User: The target is a helix-turn-helix transcriptional regulator from Hyphomicrobiales.

Target sequence: MYSHPQQGVPADEVLRLRQAAGAYIRKYREALGLSQRALAKEIGIEHYTFVSQIESGRGRVPPAQMVDWARALQIPQRTFAIQMMRFYDPLTFNMIFTEESAQLFADDRDQGDRSKVSDLEARLAKLESLVANR

Starting nanobody, numbered sequentially: QVQLVESGGGLVQAGGSLRLSCAASGFLVSNAVMRWYRQAPGKEREWVAAIGRIDGKTYYADSVKGRFTISRDNAKNTVYLQMNSLKPEDTAVYYCNVAIFPLADYMDEYWGQGTQVTVSA

Co-folded model of the target and the binder:
């Protein structure tokens, strides 16, 4: 049995993507002021060294834990899942999302509440930010 | 367009209290991780507190735990930092910050202009 959502990706690219996933997670953990031990406790992981392994790119977030990781990191569940797919399964991600469609999904989904006038203003500001900052 | 405007800073004696406000436009504070940072003269900007989007959970630096409280008012789209038992070491420019979570490798961070807090002995 092989674990191969990364099959068809060069080994150095797999490592780079695992390290990028780890950096993404570390960035959001640090944005909350959480230590790796505190994050492990929030997720319900007994051994915090698992967090360290994932952040360094030596492991990956198990699919069964994705919801708990997203919750503990305060990241929208759908956003987290898509980002983890981009890092862990880039071939599938590229079949589902182009860079343009990925940006549109992020804008639409990150609003959460699209029925309010302020929600519409937030969406406009997000689109303007993407144009201005890229 | 995302904008953050801090207010409520000022001069206060040690042991006093102050409440900072961060009025946000261009996004809903309920959909973002909102943070406070501070920067004392000649020092690096340091993280102070955060409020999460899910359940409104709050997070604090050890130096302010038990003295500072972050909160939000979704109807006013505003985040607050209640600062009690202020010490001269709390003297700094306080910045409101938001981290918005796009799908690309690119995280948008936006900063306010800052509000000065001065705590006299």
């Amino acid at each position: 049995m092989y674990s191969h959502p990364q099959q068809g990706v060069p080994a150095d690219e797999v490592l780079r993507l695992r390290q990028a996933a780890g950096a993404y997670i570390r960035k959001y953990r640090e944005a909350l002021g959480l230590s790796q031990r505190a994050l492990a406790k929030e997720i319900g992981i007994e051994h915090y060294t698992f967090v360290s392994q994932i952040e360094s790119g030596r492991g990956r977030v198990p699919p069964a834990q994705m919801v708990d990781w997203a919750r503990a990191l305060q990241i929208p569940q759908r956003t987290f899942a898509i980002q983890m797919m981009r890092f862990y399964d880039p071939l599938t991600f590229n079949m589902i999302f182009t860079e343009e469609s990925a940006q549109l999904f992020a804008d639409d989904r990150d609003q959460g509440d699209r029925s309010k006038v302020s929600d519409l203003e937030a969406r406009l500001a997000k689109l303007e930010s993407l144009v201005a900052n890229r | 367009q995302v904008q953050l405007v801090e207010s409520g800073g000022g001069l206060v004696q040690a042991g006093g209290s102050l409440r900072l406000s961060c009025a946000a436009s261009g996004f809903l504070v309920s959909n973002a991780v909102m943070r406070w940072y501070r920067q004392a003269p000649g020092k690096e900007r340091e993280w102070v507190a955060a409020i999460g989007r899910i359940d409104g959970k709050t997070y604090y630096a050890d130096s302010v735990k038990g003295r500072f409280t972050i909160s939000r008012d979704n109807a006013k789209n505003t985040v607050y930092l209640q600062m009690n038992s202020l010490k001269p070491e709390d003297t700094a420019v306080y910045y409101c910050n938001v981290a918005i979570f796009p799908l690309a490798d690119y995280m948008d961070e936006y900063w306010g202009q800052g509000t000065q807090v001065t705590v006299s002995a």

Advisor: All structures and outcomes here are model predictions, and none has been tested by experiment.

User: In the binder's CDR2, Y59 packs against target L32 and L34 and hydrogen-bonds to Q74. Is binding gained or reduced with Y59Q?

Advisor: Sharply reduced, by prediction, and no reliable pose emerges. Glutamine can still hydrogen-bond, but probably cannot replace a flat ring against two leucines. The starting design stays the parent.

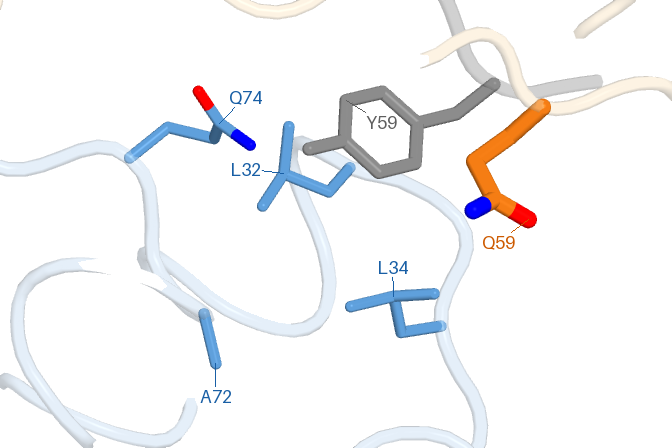
Y59Q near target L32, L34 and Q74, with the old side chain gray, the new one orange and target residues blue. Throughout, dashed lines are the polar contacts of just the one model drawn; the text follows the consensus of the predictions, so the two can differ.

User: Y106, in the binder's CDR3, has no consistent contact. Does Y106I weaken or strengthen the association?

Advisor: Neither, in the model. The pose shifts, with I106 touching target Y24 and its backbone hydrogen-bonding to Y28, yet these contacts bring no net benefit. The parent stays.

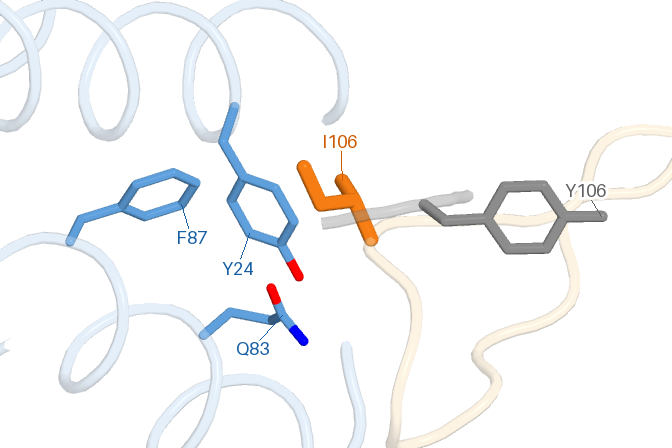
Y106I near target Y24, Q83 and F87, with the old binder overlaid on the new pose.

User: The binder's G52, in CDR2, just grazes target Q74. Is G52L better, worse or the same as the parent?

Advisor: Far worse, as predicted, with no dependable pose, so it is dropped. Leucine may crowd the place where CDR2 approaches Q74.

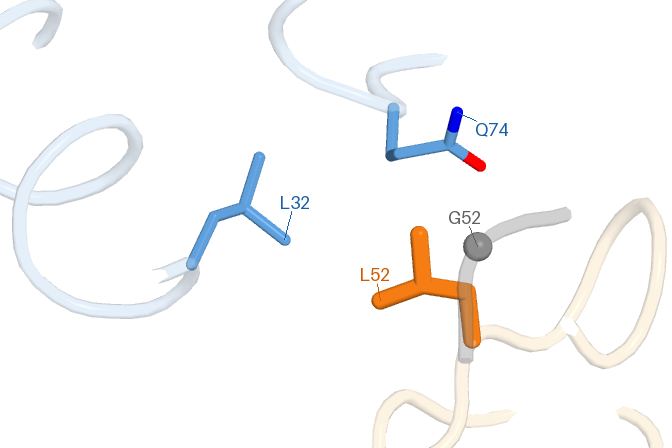
G52L near target L32 and Q74.

User: Also in CDR2, A50 rests against target L32. Which direction does affinity move with A50T?

Advisor: Predicted affinity moves downward, and the pose becomes uncertain. A branched, partly polar side chain probably fits against that leucine less well than a methyl group. A50 stays.

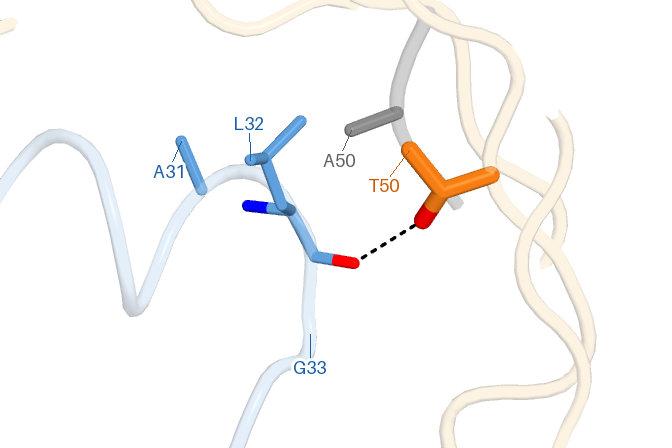
A50T near target A31, L32 and G33.

User: In CDR3, F101 packs against target Y28, I75 and P76. The binder's L103 contacts target T79, I82, A102, F105 and A106, and its backbone hydrogen-bonds to Q83. Which direction does binding move with F101Y/L103V?

Advisor: Upward, by prediction, making this the new parent. In a shifted pose, Y101 keeps the ring's partners and hydrogen-bonds to the target's Q74 backbone, while binder I54 loses its packing on Q74. V103 sits against target I82, Q83, A102 and Q103, with backbone hydrogen bonds to Q83, R86 and Q103. A shorter side chain may let the loop settle closer, but this design cannot separate the two mutations.

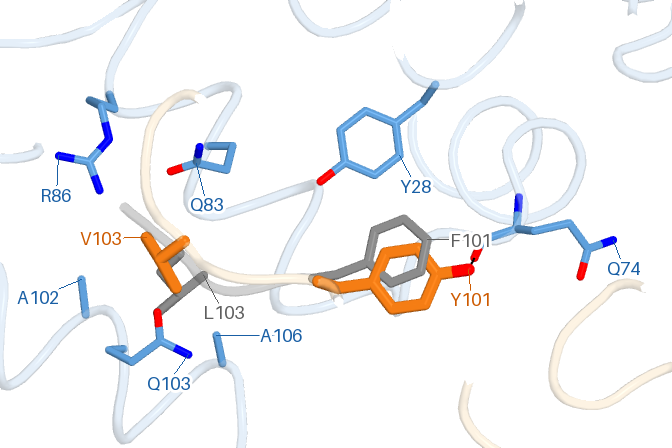
F101Y/L103V near target Y28, Q74, Q83, R86 and Q103.

User: R53, in CDR2, touches target Q74 and P76 and hydrogen-bonds to Q74 through its backbone. The binder's V103 has the contacts just described. Is R53P/V103F a gain or a loss?

Advisor: Seemingly a wash in the model, so neither is kept. The pose changes: P53 only brushes Q74, and F103 meets target T79, L104, F105, R123, L124 and L127. Binder I54 picks up target Q74, I75 and P76, while Y101 loses the latter two and binder M107 leaves target Y28. The exchanges may cancel out.

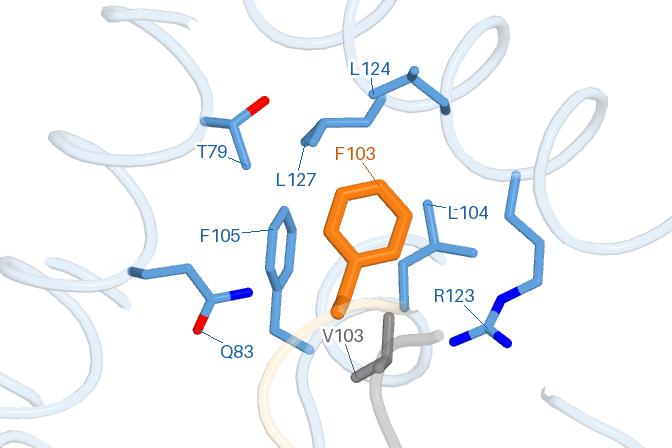
V103F near target T79, F105 and L124, with the old binder overlaid on the new pose.

User: Does R53P alone, replacing that arginine beside target Q74 and P76, gain or reduce binding?

Advisor: Neither; predicted binding is about unchanged, and the parent stays. P53 packs against Q74 without the backbone hydrogen bond. As the pose shifts, I54 again takes over target I75 and P76 from Y101 and gains Q74, which may compensate.

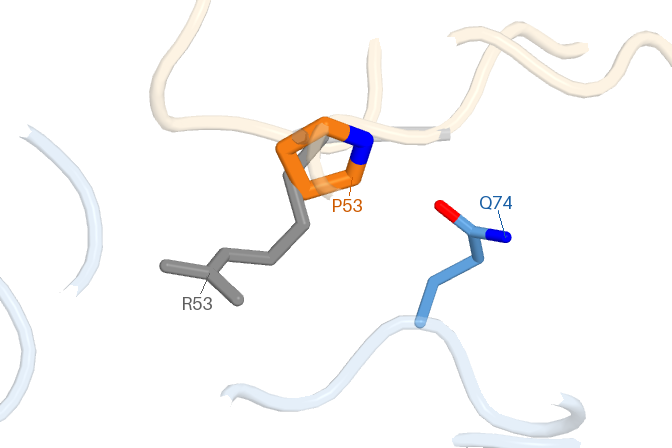
R53P near target Q74, with the old binder overlaid on the new pose.

User: The binder's V103 sits by target I82, Q83, A102 and Q103. Its CDR3 neighbor D105, originally salt-bridged to target R86, has no steady partner in this parent. Does V103F/D105G weaken or strengthen the association?

Advisor: It weakens the predicted association and is set aside. The binder repositions, with F103 against target I82 and F97 and G105 barely reaching Q83. Losing the backbone hydrogen bonds at 103 may matter, though either mutation could be responsible.

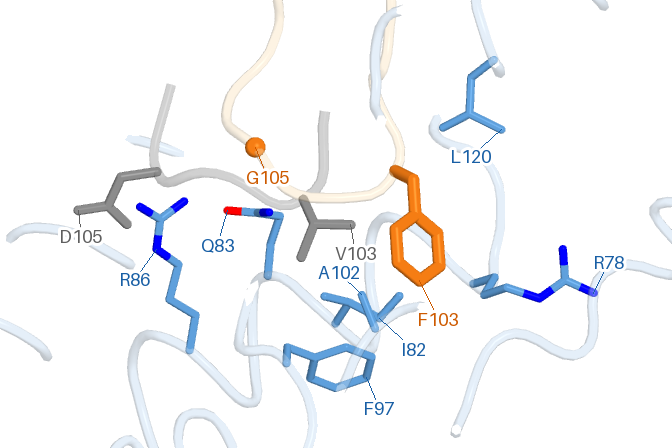
V103F/D105G near target I82, Q83, R86 and F97, with the old binder overlaid on the new pose.

User: Back at the binder's G52, which grazes target Q74, is G52A better, worse or the same?

Advisor: Far worse in the prediction, with no trustworthy pose, so glycine stays. If even a methyl group is too much, space is probably very tight, or the loop needs a backbone shape that glycine adopts most easily.

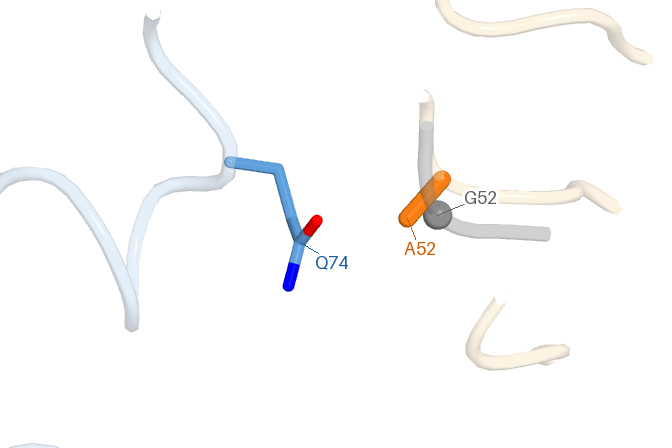
G52A near target Q74.

User: I100, in CDR3, makes no lasting target contact. Which direction does affinity move with I100L?

Advisor: Nowhere; predicted affinity stays about put, and so does the parent. L100 only skims target Y28, so swapping similar hydrophobic residues here probably changes little.

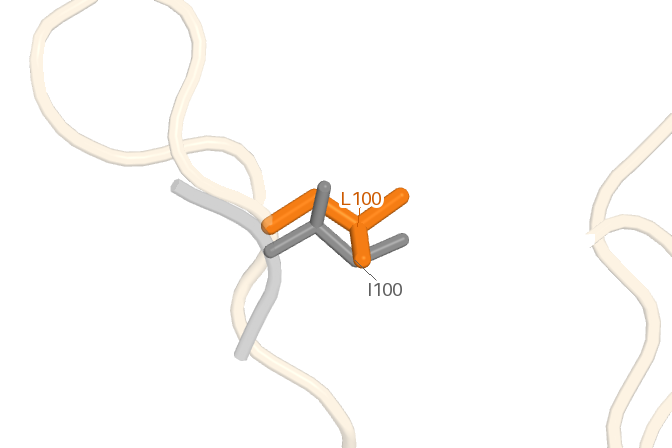
I100L, with no target residue close enough to draw.

User: The binder's adjacent A99 also lacks a steady contact. Which direction does binding move with A99V?

Advisor: Upward, in the model. V99 now packs against target Y28, and its two extra carbons plausibly extend the hydrophobic contact with that ring. A99V joins F101Y/L103V in the parent.

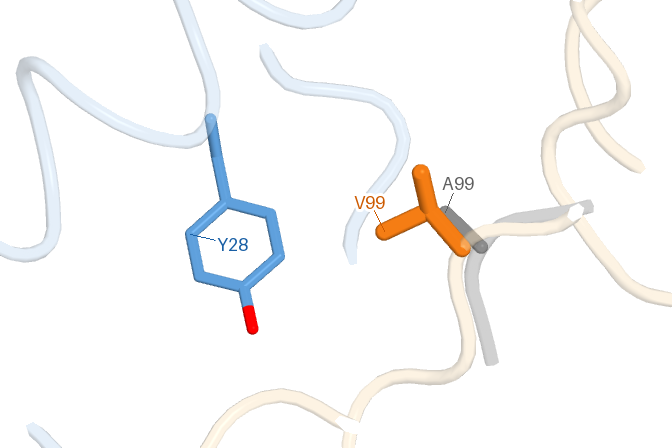
A99V near target Y28.

User: Here V33, in CDR1, touches target L32 and Q74, while the binder's R53 contacts P76 and makes a backbone hydrogen bond to Q74. Is V33F/R53L a gain or a loss?

Advisor: Seemingly a large loss, with no convincing pose predicted, so both are dropped. Since position 53 tolerated proline, crowding by F33 is the likelier cause, but neither mutation appears alone.

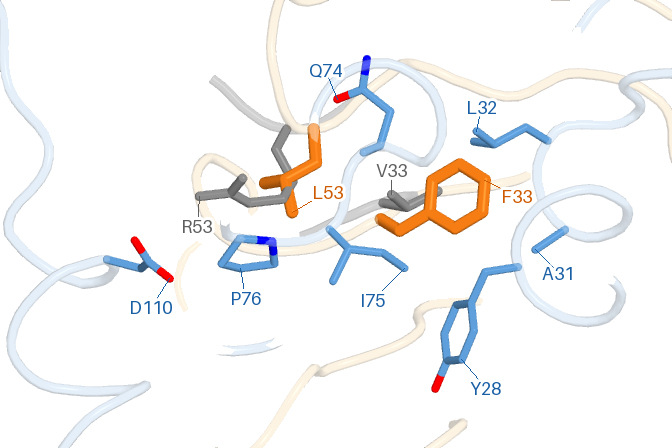
V33F/R53L near target L32, Q74 and P76, with the variant overlaid on the earlier pose.

User: The binder's D105 now just brushes target F87. Is binding gained or reduced with D105G alone?

Advisor: Reduced, by prediction, so D105 stays. G105 has no steady partner, and losing so faint a contact hardly explains the drop.

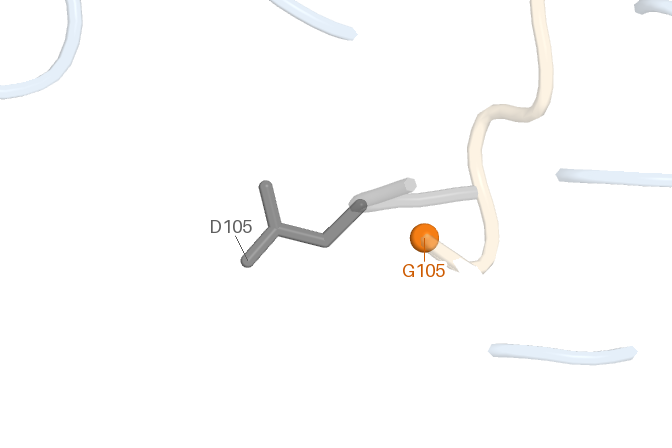
D105G, with the old binder overlaid on the new pose and no target residue close enough to draw.

User: N31, in CDR1, lightly touches target D110. Does N31D weaken or strengthen the association?

Advisor: It is predicted to do neither, and is not kept. D31 makes no consistent contact, so this position probably lies too far out for the added charge to matter.

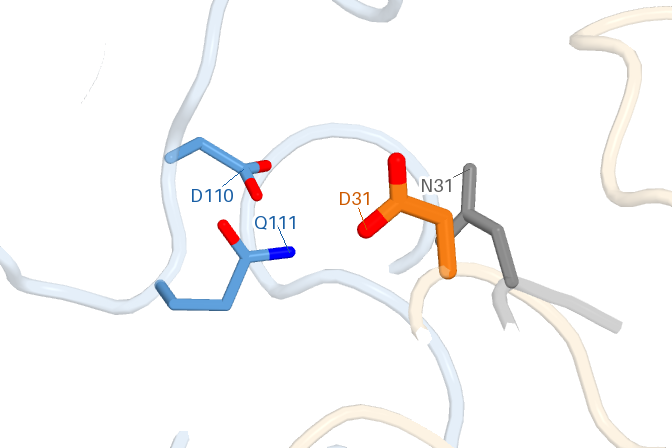
N31D near target D110 and Q111.

User: The binder's Y101 currently packs against target Y28, Q74, I75 and P76. Is the reversion Y101F better, worse or the same?

Advisor: Better, as computed, and it becomes the parent. F101 keeps all four partners. Around target Q74, binder R53 gains a hydrogen bond to the backbone and I54 gains packing, while binder D55 loses a hydrogen bond. The ring appears to be what counts, and removing the hydroxyl may let CDR2 fit better. This hints that L103V drove the earlier paired gain, though the background differs.

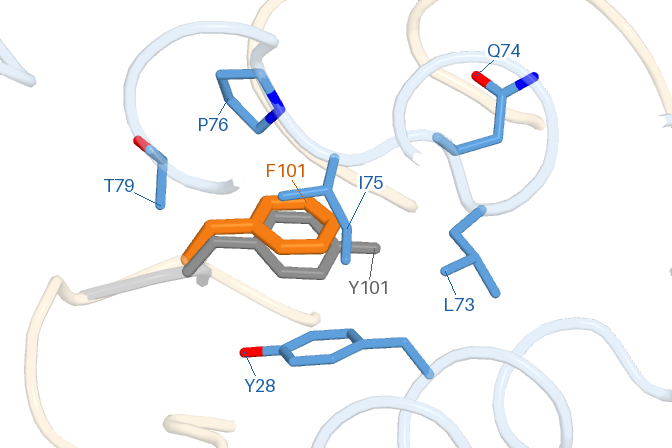
Y101F near target Y28, Q74, I75 and P76.

User: The binder's V103 contacts target I82, A102 and Q103, with backbone hydrogen bonds to Q83, R86 and Q103. Which direction does affinity move with V103F alone?

Advisor: Downward, by prediction, so valine stays. F103 lies against target I82 and F97, retaining only the bond to Q83. The bulky ring probably keeps the backbone from its other partners; it broke even only alongside R53P, in a different pose.

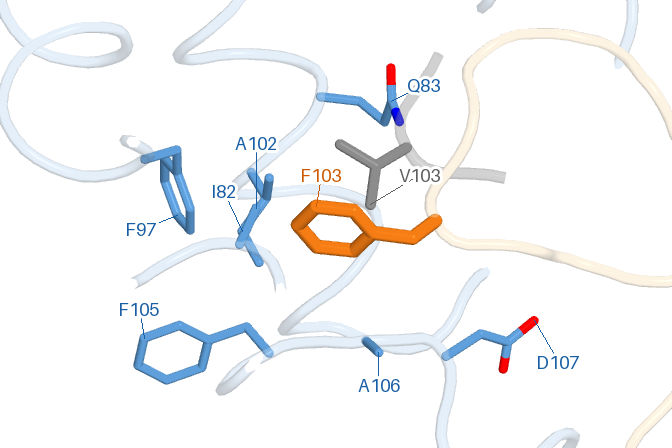
V103F near target I82, Q83, F97 and A102.

User: In this parent, the binder's D105 has no regular contact. Which direction does binding move with D105G now?

Advisor: Predicted binding stays about flat, and the parent stands. The G105 backbone hydrogen-bonds to target Q83, while binder Y106 packs against target A20 and Y24 and bonds to the A20 backbone. These contacts may offset the cost seen earlier, so the effect seems to depend on the background.

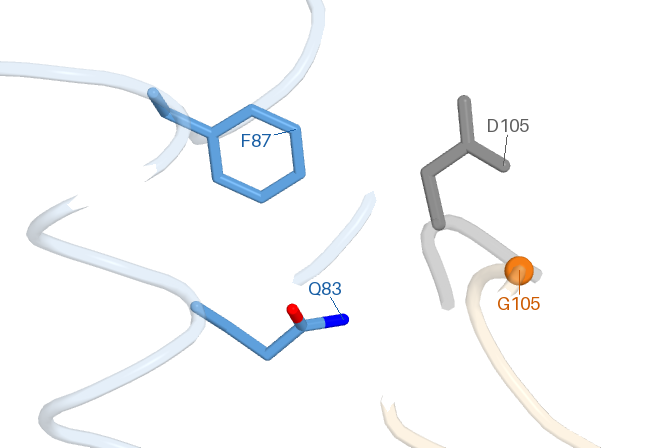
D105G near target Q83 and F87.

User: The binder's Y59 still lies on target L32 and L34 and hydrogen-bonds to Q74. Is Y59V a gain or a loss?

Advisor: Seemingly a large loss, and it is discarded; the model finds no reliable pose. Valine is hydrophobic but short and cannot bond to Q74. Together with Y59Q, this suggests that neither polarity nor hydrophobicity alone replaces tyrosine.

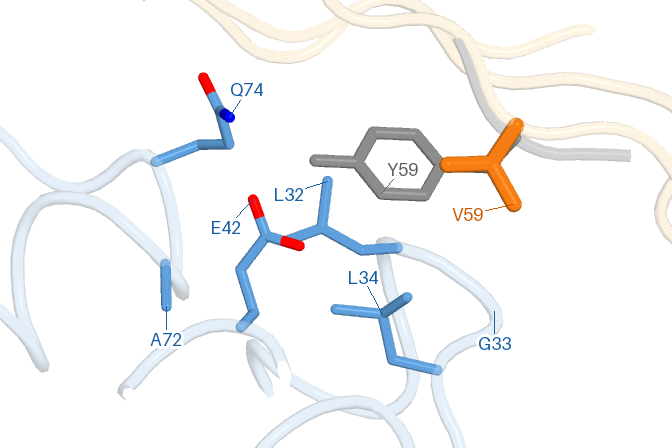
Y59V near target L32, L34 and Q74.

User: Which design is best overall, and what does this target want?

Advisor: The best carries A99V/L103V, with F101 restored. It is predicted to bind far better than the start, with a confidently modelled interface.

Its sequence: QVQLVESGGGLVQAGGSLRLSCAASGFLVSNAVMRWYRQAPGKEREWVAAIGRIDGKTYYADSVKGRFTISRDNAKNTVYLQMNSLKPEDTAVYYCNVVIFPVADYMDEYWGQGTQVTVSA

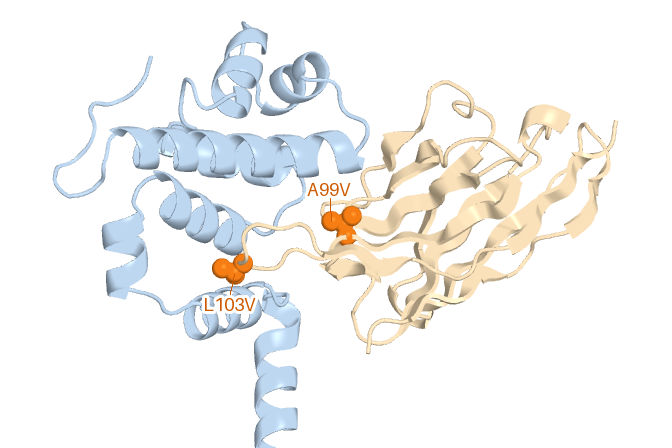
The final complex, with the target pale blue, the binder pale orange and side chains that differ from the start as orange spheres.

The predictions favor covering target L32 and its neighbors with the binder's V33, W47 and especially Y59, whose ring packs on leucines while it hydrogen-bonds to Q74. Binder R35 bonds to the target's A31 backbone, K57 forms a salt bridge with target E42, and the backbones of binder R53 and I54 engage Q74.

In CDR3, they favor valine at 99 against target Y28, phenylalanine at 101 against Y28 and Q74 to P76, and a compact valine at 103, whose backbone reaches target Q83, R86 and Q103.

They disfavor replacing binder Y59, adding a side chain at G52, threonine at 50, phenylalanine at 103 and the V33F/R53L pair. Glycine at 105 is neutral at best, and the changes tried at 31, 100 and 106 make little predicted difference.